The target is an outer membrane beta-barrel protein from Bdellovibrio, or possibly one domain of it: MKKLALVVFATLGVMTSAAMADVDYQLEVGVRQQSADVESPSTAKSQMGMQFGATAHMPFGDKWHFRTGMLYTQRPLIVETGAVETKVSVNYLDIPLALMFKFEEHIGVFFGFQLGLNIDKTNAEDVKSPMLPIVIGTSFKFAPNLGGVLYYDNGDELAEGIEKSRAVGANLMITFD

The starting design is a 76-residue minibinder: LKKKIRKILAGIVFVQIMHKVIVKVLRKQIKELKEKDEDKEEERRELEEIIIALKENNRQVQEQFIAQLEEALEEE

Predicted structure:
Amino acid sequence: MKKLALVVFATLGVMTSAAMADVDYQLEVGVRQQSADVESPSTAKSQMGMQFGATAHMPFGDKWHFRTGMLYTQRPLIVETGAVETKVSVNYLDIPLALMFKFEEHIGVFFGFQLGLNIDKTNAEDVKSPMLPIVIGTSFKFAPNLGGVLYYDNGDELAEGIEKSRAVGANLMITFD
Amino acid sequence: LKKKIRKILAGIVFVQIMHKVIVKVLRKQIKELKEKDEDKEEERRELEEIIIALKENNRQVQEQFIAQLEEALEEE
């Protein structure tokens, strides 16, 4: 299956689906702690990055929603070989493709995938693009227009020699009602 | 009614921004492929075809939003 076909299908599906009535839109901004494993003899140290953008929660059932959008996601690491530390930076445009269940209006959980398209890189070769990590998380509202998202994502290969990409993150969520 | 109109306008803005962002990312990838040798011509051509498809899809989606907006305004 061509990787480009996946990008085309997901993108066209998201844009066409956004024309559905009653979609909830949000802005999200947050931080994430990125980890991965690297090939011996090197080791990897986790690093904090950012994630921000806009998301949409599209209702399709009683309490069921589809979570999607466009998120700029940073996946930084420090790779240590001997005494030398190299800062690796790989950044993506993420399109979430996740199923969300809202127990109540103010709290839900989601599980699915994030389609990542590499935007730029520093000190990394053969960066995986598209990347399709799994994501699991929760969303909650503190106030009518303000909430949060907590998530964990897990991808396998990030770039040549960098495996088991994983991160935990927290985003502030601003909704438009 | 005002809430429905606000959601339609939010949809218009969201899709337009998403379209612009994705097209920008794809054009950057096309530029990077041009800096490589001619063996990447097929990949570049595929990306250009995707951009054309995205432009047509955006036009159709925006027309659908405008029709929804017109219908909502006439009901009031």
């Amino acid at each position: 299956m061509k990787k480009l076909a996946l990008v085309v299908f997901a993108t066209l599906g998201v844009m066409t689906s956004a024309a559905m009535a009653d979609v909830d839109y949000q802005l999200e901004v947050g931080v994430r702690q990125q980890s991965a494993d690297v090939e011996s003899p090197s080791t990897a140290k986790s690093q904090m990055g950012m994630q921000f953008g806009a998301t949409a929660h599209m209702p399709f059932g009683d309490k069921w929603h589809f979570r999607t959008g466009m998120l700029y996601t940073q996946r930084p690491l420090i790779v240590e070989t001997g005494a030398v530390e190299t800062k690796v930076s790989v950044n993506y445009l993420d399109i979430p493709l996740a199923l969300m269940f809202k127990f109540e209006e103010h709290i839900g959980v989601f599980f699915g995938f994030q389609l990542g398209l590499n935007i730029d890189k520093t000190n990394a070769e053969d960066v995986k693009s598209p990347m399709l990590p799994i994501v699991i998380g929760t969303s909650f509202k503190f106030a009518p227009n303000l909430g949060g998202v907590l998530y964990y994502d897990n991808g396998d290969e990030l770039a040549e020699g960098i495996e088991k990409s994983r991160a935990v993150g927290a985003n502030l969520m601003i909704t438009f009602d | 009614l005002k809430k429905k109109i606000r959601k339609i306008l939010a949809g218009i803005v969201f899709v337009q921004i998403m379209h612009k962002v994705i097209v920008k990312v794809l054009r950057k990838q096309i530029k990077e492929l041009k800096e490589k040798d001619e063996d990447k011509e097929e990949e570049r051509r595929e990306l250009e075809e995707i951009i054309i498809a995205l432009k047509e899809n955006n036009r159709q989606v925006q027309e659908q939003f405008i029709a929804q907006l017109e219908e909502a305004l006439e009901e009031e």

The site is largely hydrophobic. It takes in the target's N-terminal helix, the loop from A18 to V23, and strands bearing Y25, M70, L93, I95 and L117. All structures here are predicted, and every verdict on binding is computed from them rather than measured. Each candidate is made from the best design so far, the incumbent, and compared with it.

The first candidate is R44→A, in the binder's second helix. The starting design has no reliable placement, so the arginine has no assignable partner. Per the model, the mutation probably boosts affinity, and it is kept. A44 makes no stable contact with the target, so any benefit is presumably indirect, perhaps through alanine's preference for helices.

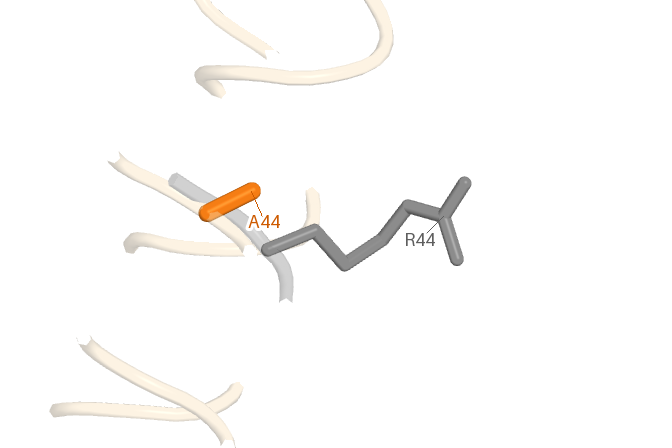
R44→A, with the old side chain gray and the new one orange; target residues, blue in these close-ups, are too distant to appear here. Throughout, dashed lines are the polar contacts of just the one model drawn; some don't hold up in repeat predictions, and the text doesn't count them.

M18→R, in the first helix, replaces a methionine lying against target V14, M70 and I95. Scoring places it above the incumbent, and it is carried forward. The pose shifts, with R18 packing on target M15, M70 and I95 and hydrogen bonding to T68. Arginine probably suits the spot because its stem preserves the nonpolar contact while its tip reaches a polar partner.

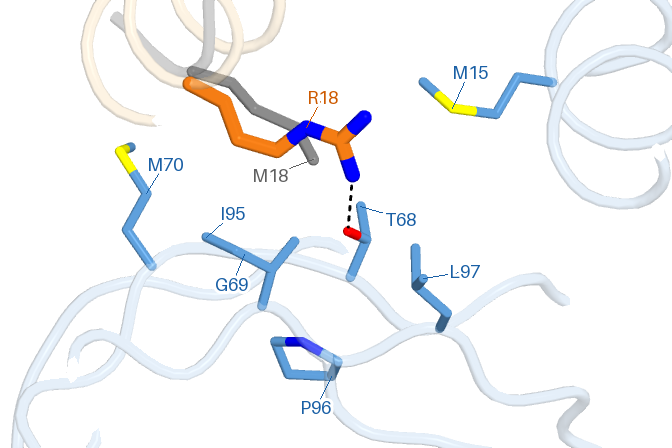
M18→R among target M15, T68, M70 and I95.

I8→W enlarges a first-helix residue that rests on target M20 and A21. The result is predicted to be a far worse binder. No dependable pose remains, which suggests that there is too little room for an indole against this loop.

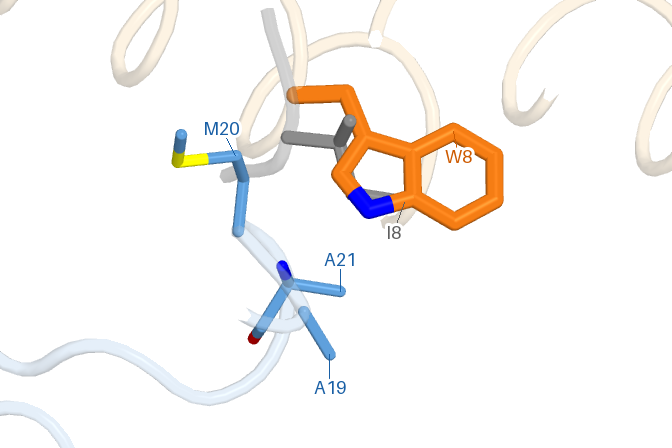
I8→W beside target A19, M20 and A21.

K7→W removes a lysine that touches target A21 and D177, forms a salt bridge with D24, and hydrogen bonds to the V23 backbone and, through its own backbone, to Y25. This variant shows a predicted loss in affinity. Tryptophan packs on target Y25, F176 and D177 and bonds to the D177 backbone, but this apparently cannot make up for the lysine's polar network.

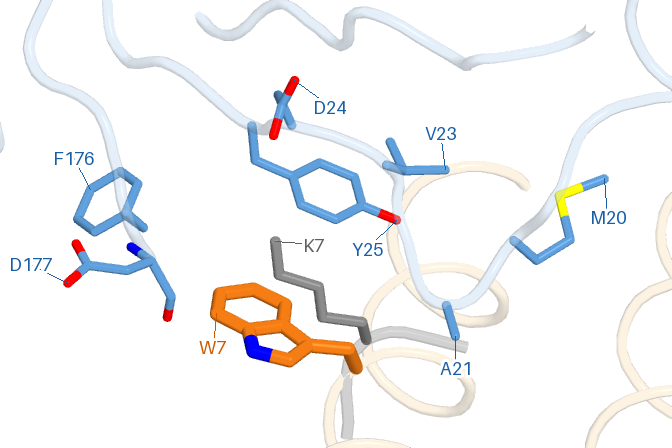
K7→W with target V23, D24, Y25, F176 and D177.

F65→L shrinks a second-helix residue that lies on target M20. Modelled binding is greatly diminished. The binder loses its defined placement, so hydrophobicity alone seems insufficient here, and the broad aromatic face may be needed against methionine.

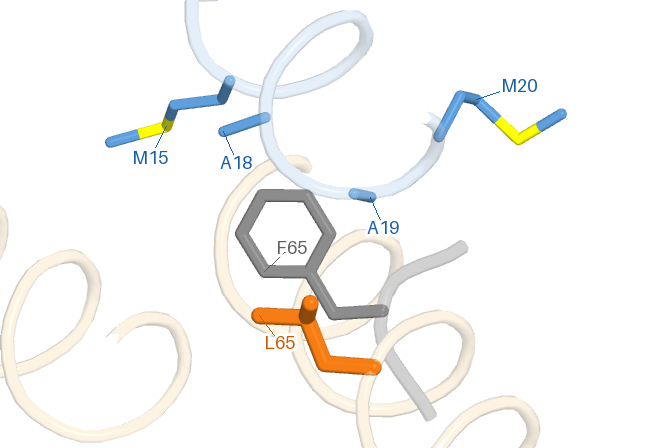
F65→L near target M15, A18 and M20.

G11→Y adds a side chain where the binder has only a backbone hydrogen bond to target Y25. The model suggests that affinity is about unchanged, and glycine stays. The tyrosine keeps that bond, packs on target A18, M20, V23 and M58, and bonds to the M15 backbone. These gains may be offset elsewhere, since binder R18 leaves target M15 and I95, and binder K7 loses its bond to Y25.

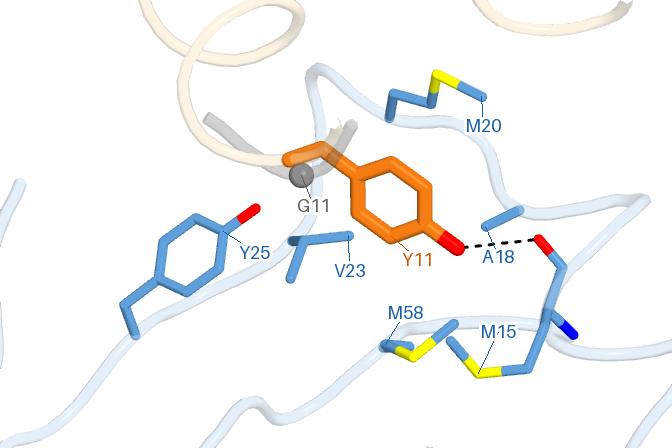
G11→Y among target M15, A18, M20, V23, Y25 and M58.

Q68→D alters a second-helix glutamine that packs on target M20 and hydrogen bonds to the backbone of A18 and M20. The prediction puts it far below the incumbent. Aspartate only grazes target S17. It is probably too short to cover M20, and its charged side chain cannot donate hydrogen bonds to the loop.

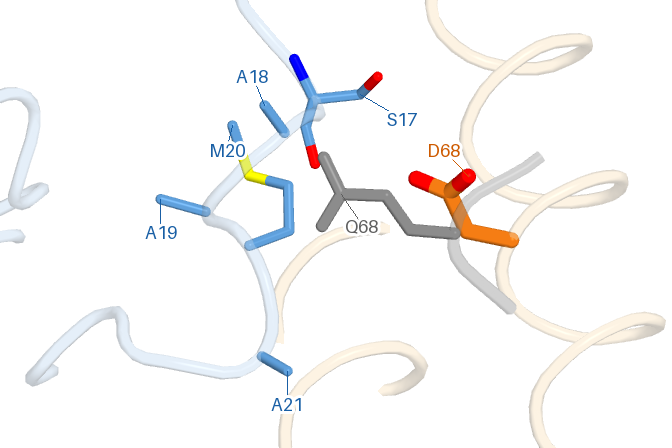
Q68→D by the target stretch from S17 to A21.

Q68→M exchanges the same glutamine, with its two backbone partners, for a nonpolar residue of similar reach. The change is probably neutral in the model and is not adopted. In a shifted pose, methionine lies on target M20 and A21, and this wider packing may compensate for the missing hydrogen bonds.

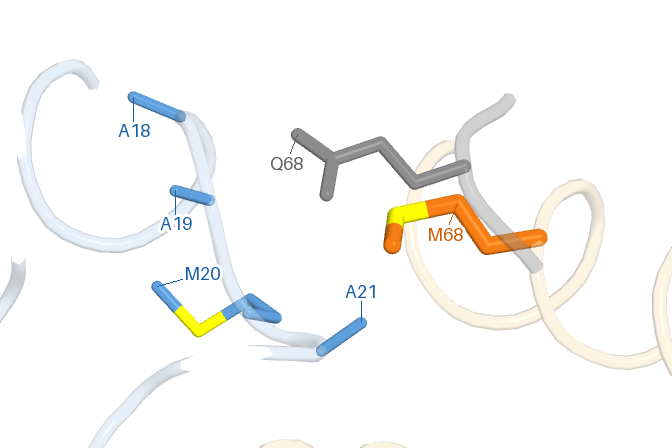
Q68→M beside target A18, M20 and A21.

K4→F replaces a lysine near the binder's N-terminus that leans on target A21. The computed outcome is a large loss in affinity. The model can no longer settle on a pose. One small contact does not readily explain this, though a rigid ring may fit poorly where a flexible polar chain sat.

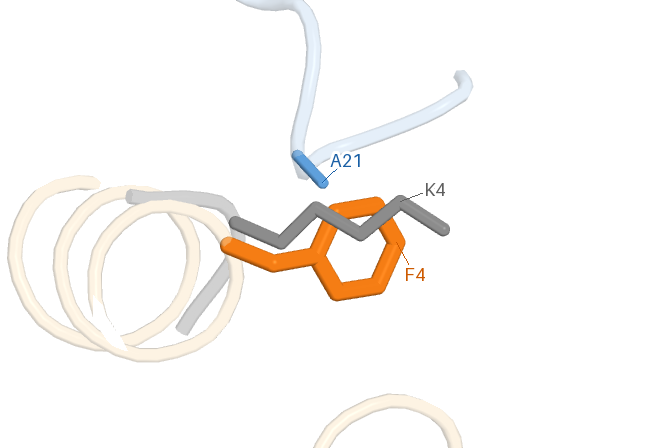
K4→F next to target A21.

K4→E instead reverses the charge of that residue against target A21. Predicted binding is enhanced, and this candidate becomes the incumbent. Glutamate keeps the A21 contact, while binder V21 gains one with target L93. No new salt bridge to the target appears, so the benefit may lie within the binder, where an acid suits the start of a helix rich in basic residues.

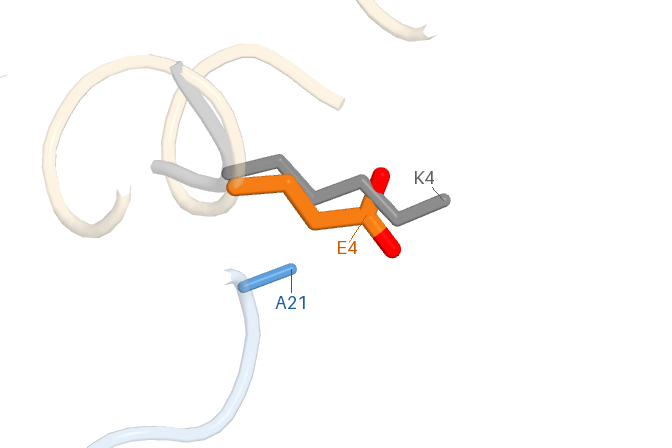
K4→E next to target A21.

A10→I enlarges a first-helix alanine that sits against target Y25. According to the model, it probably lowers affinity sharply. Isoleucine touches both Y25 and target F176, but binder K7 and G11 lose their backbone hydrogen bonds to Y25. The extra bulk likely holds the helix away from the strand.

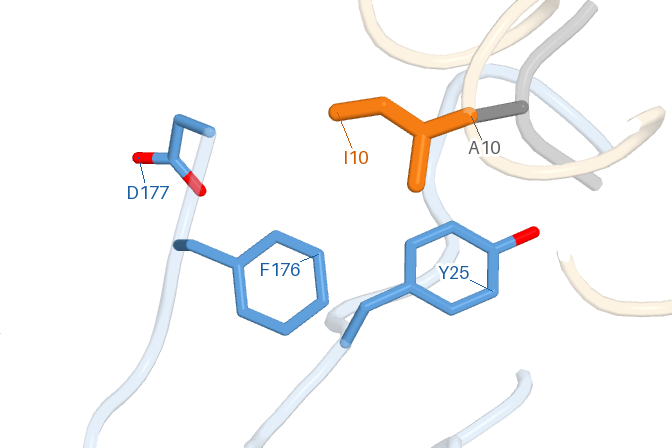
A10→I with target Y25, F176 and D177.

I17→V trims one carbon from a first-helix residue that contacts target M70. Scoring places it roughly level with the incumbent, which keeps its isoleucine. Valine still reaches M70, so the extra carbon seems to contribute little.

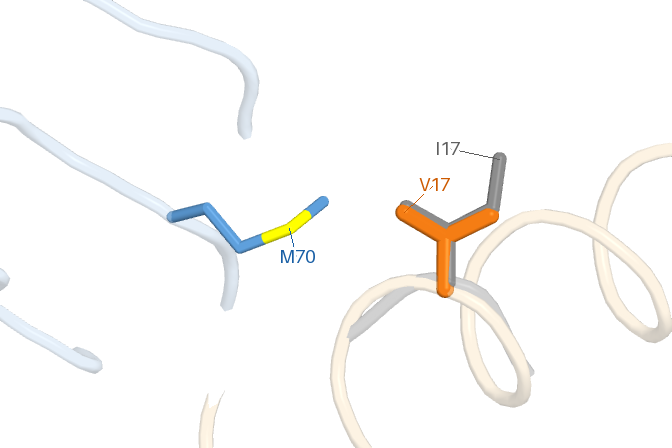
I17→V against target M70.

Q68→L puts a branched hydrophobe in place of the glutamine that bonds to the backbone of target A18 and M20. It is expected to be a worse binder. Leucine retains packing on M20, but has neither glutamine's hydrogen bonds nor methionine's contact with A21. This plausibly explains why it fares worse than those two, yet better than aspartate, which loses M20 altogether.

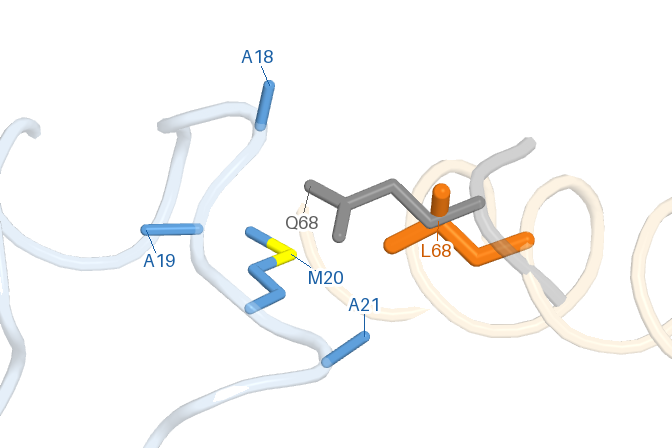
Q68→L beside target A18, M20 and A21.

Q29→P changes a first-helix glutamine that both touches and hydrogen bonds to target S129. The variant brings a large predicted drop in affinity. No trustworthy pose survives. Proline removes the side-chain bond and probably also distorts the helix, and the two effects cannot be separated here.

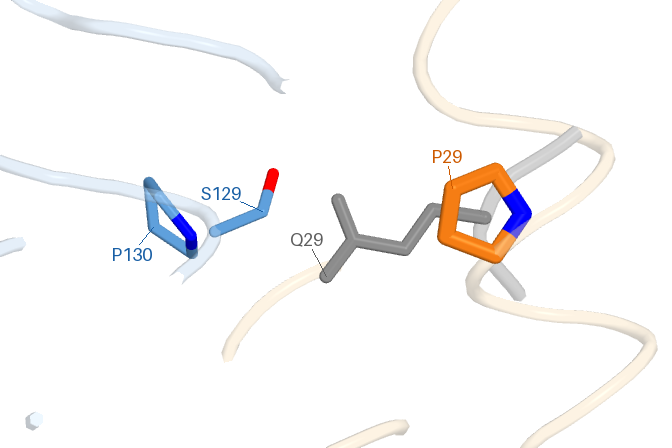
Q29→P near target S129 and P130.

F65→L is next tested on the incumbent carrying E4, where the phenylalanine still rests on target M20. Computed binding is again severely diminished. The pose becomes uncertain as before, supporting the inference that leucine cannot stand in for the ring.

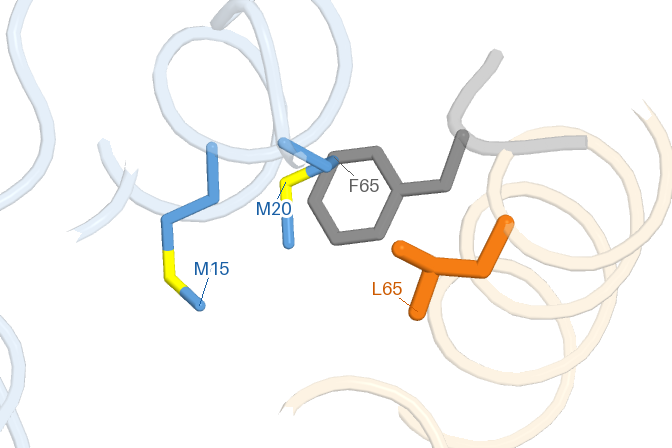
F65→L with target M15 and M20.

V61→Y places a large aromatic at a second-helix position that packs on target M15. Per the model, affinity probably falls steeply. Tyrosine lies on target M20 instead, while binder K7 loses its links to target D24 and Y25, and binder A10 loses Y25. The ring appears to crowd the interface enough to unsettle the other helix.

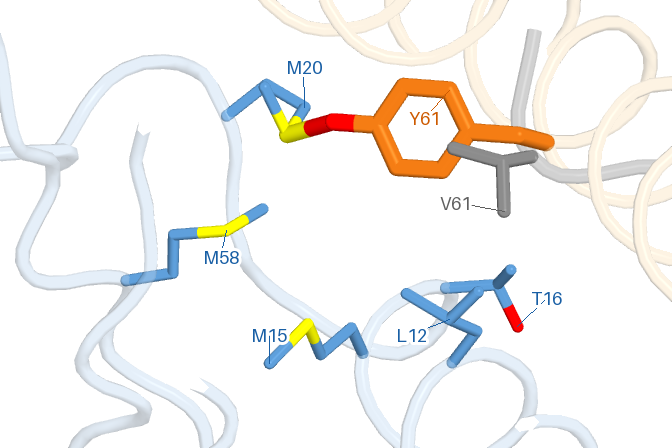
V61→Y among target L12, M15, T16, M20 and M58.

V25→I adds one carbon to a first-helix valine that touches target L117 and I119. The prediction ranks it above the incumbent, and it is retained. Isoleucine spans target L93 and L117, while binder I22 gains contact with L117 and binder K7 with target V23. The longer branch probably fills this leucine patch more snugly.

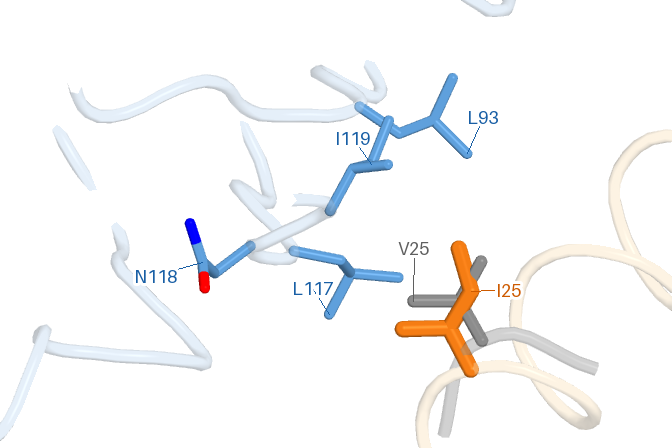
V25→I with target L93, L117 and I119.

A10→I is then applied to the incumbent carrying I25, again replacing the alanine against target Y25. The model once more indicates a far worse binder. Isoleucine reaches target Y25 and F176, but binder K7 loses its packing on target D22 and V23 and its bond to Y25. In both backgrounds, added bulk here seems to disturb the neighbouring contacts.

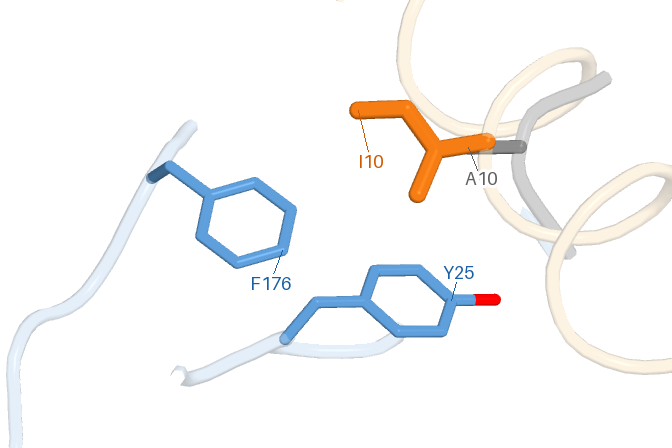
A10→I with target Y25 and F176.

The best design overall carries K4→E/M18→R/V25→I/R44→A. It has a confidently modelled interface and is predicted to bind far better than the start: LKKEIRKILAGIVFVQIRHKVIVKILRKQIKELKEKDEDKEEEARELEEIIIALKENNRQVQEQFIAQLEEALEEE

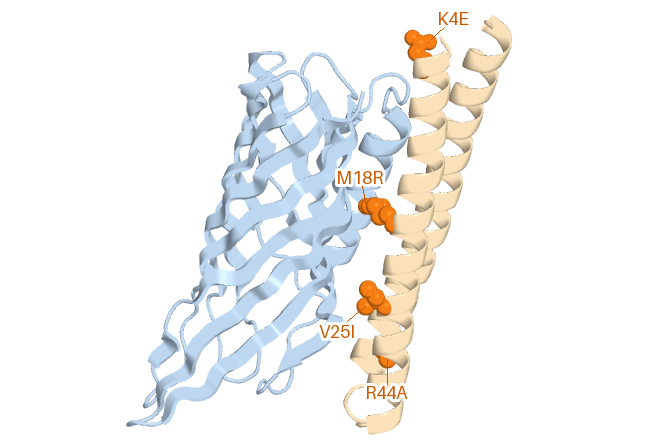
The final complex, with the target pale blue, the binder pale orange and the side chains that differ from the start as orange spheres.

Against this target, the predictions favor two helices with closely fitted hydrophobic residues and a few polar anchors. On the binder's first helix, they favor lysine at 7 for target D24 and the adjacent backbone, isoleucine at 8 for the loop, and a small residue at 10 against target Y25. Further along, they favor arginine at 18 to reach target T68 and isoleucine at 25 for target L93 and L117. Binder F14 packs on the strands and Q29 bonds to target S129, though F14 is untested and Q29 is compared only with proline.

On the second helix, I50, L54 and N57 follow the target's N-terminal helix, also untested. The model prefers compact valine at 61 on target M15 and phenylalanine at 65 on target M20. Position 68 does best with glutamine, or equally with methionine. Glutamate at 4 and alanine at 44 are favored without adding direct contacts, while position 11 tolerates tyrosine and position 17 valine.

The predictions argue against aromatics at 4, 7, 8 and 61, extra bulk at 10, proline at 29, leucine at 65, and aspartate or leucine at 68. New hydrophobic contact does not appear to pay when it costs the polar links to target D24 and Y25.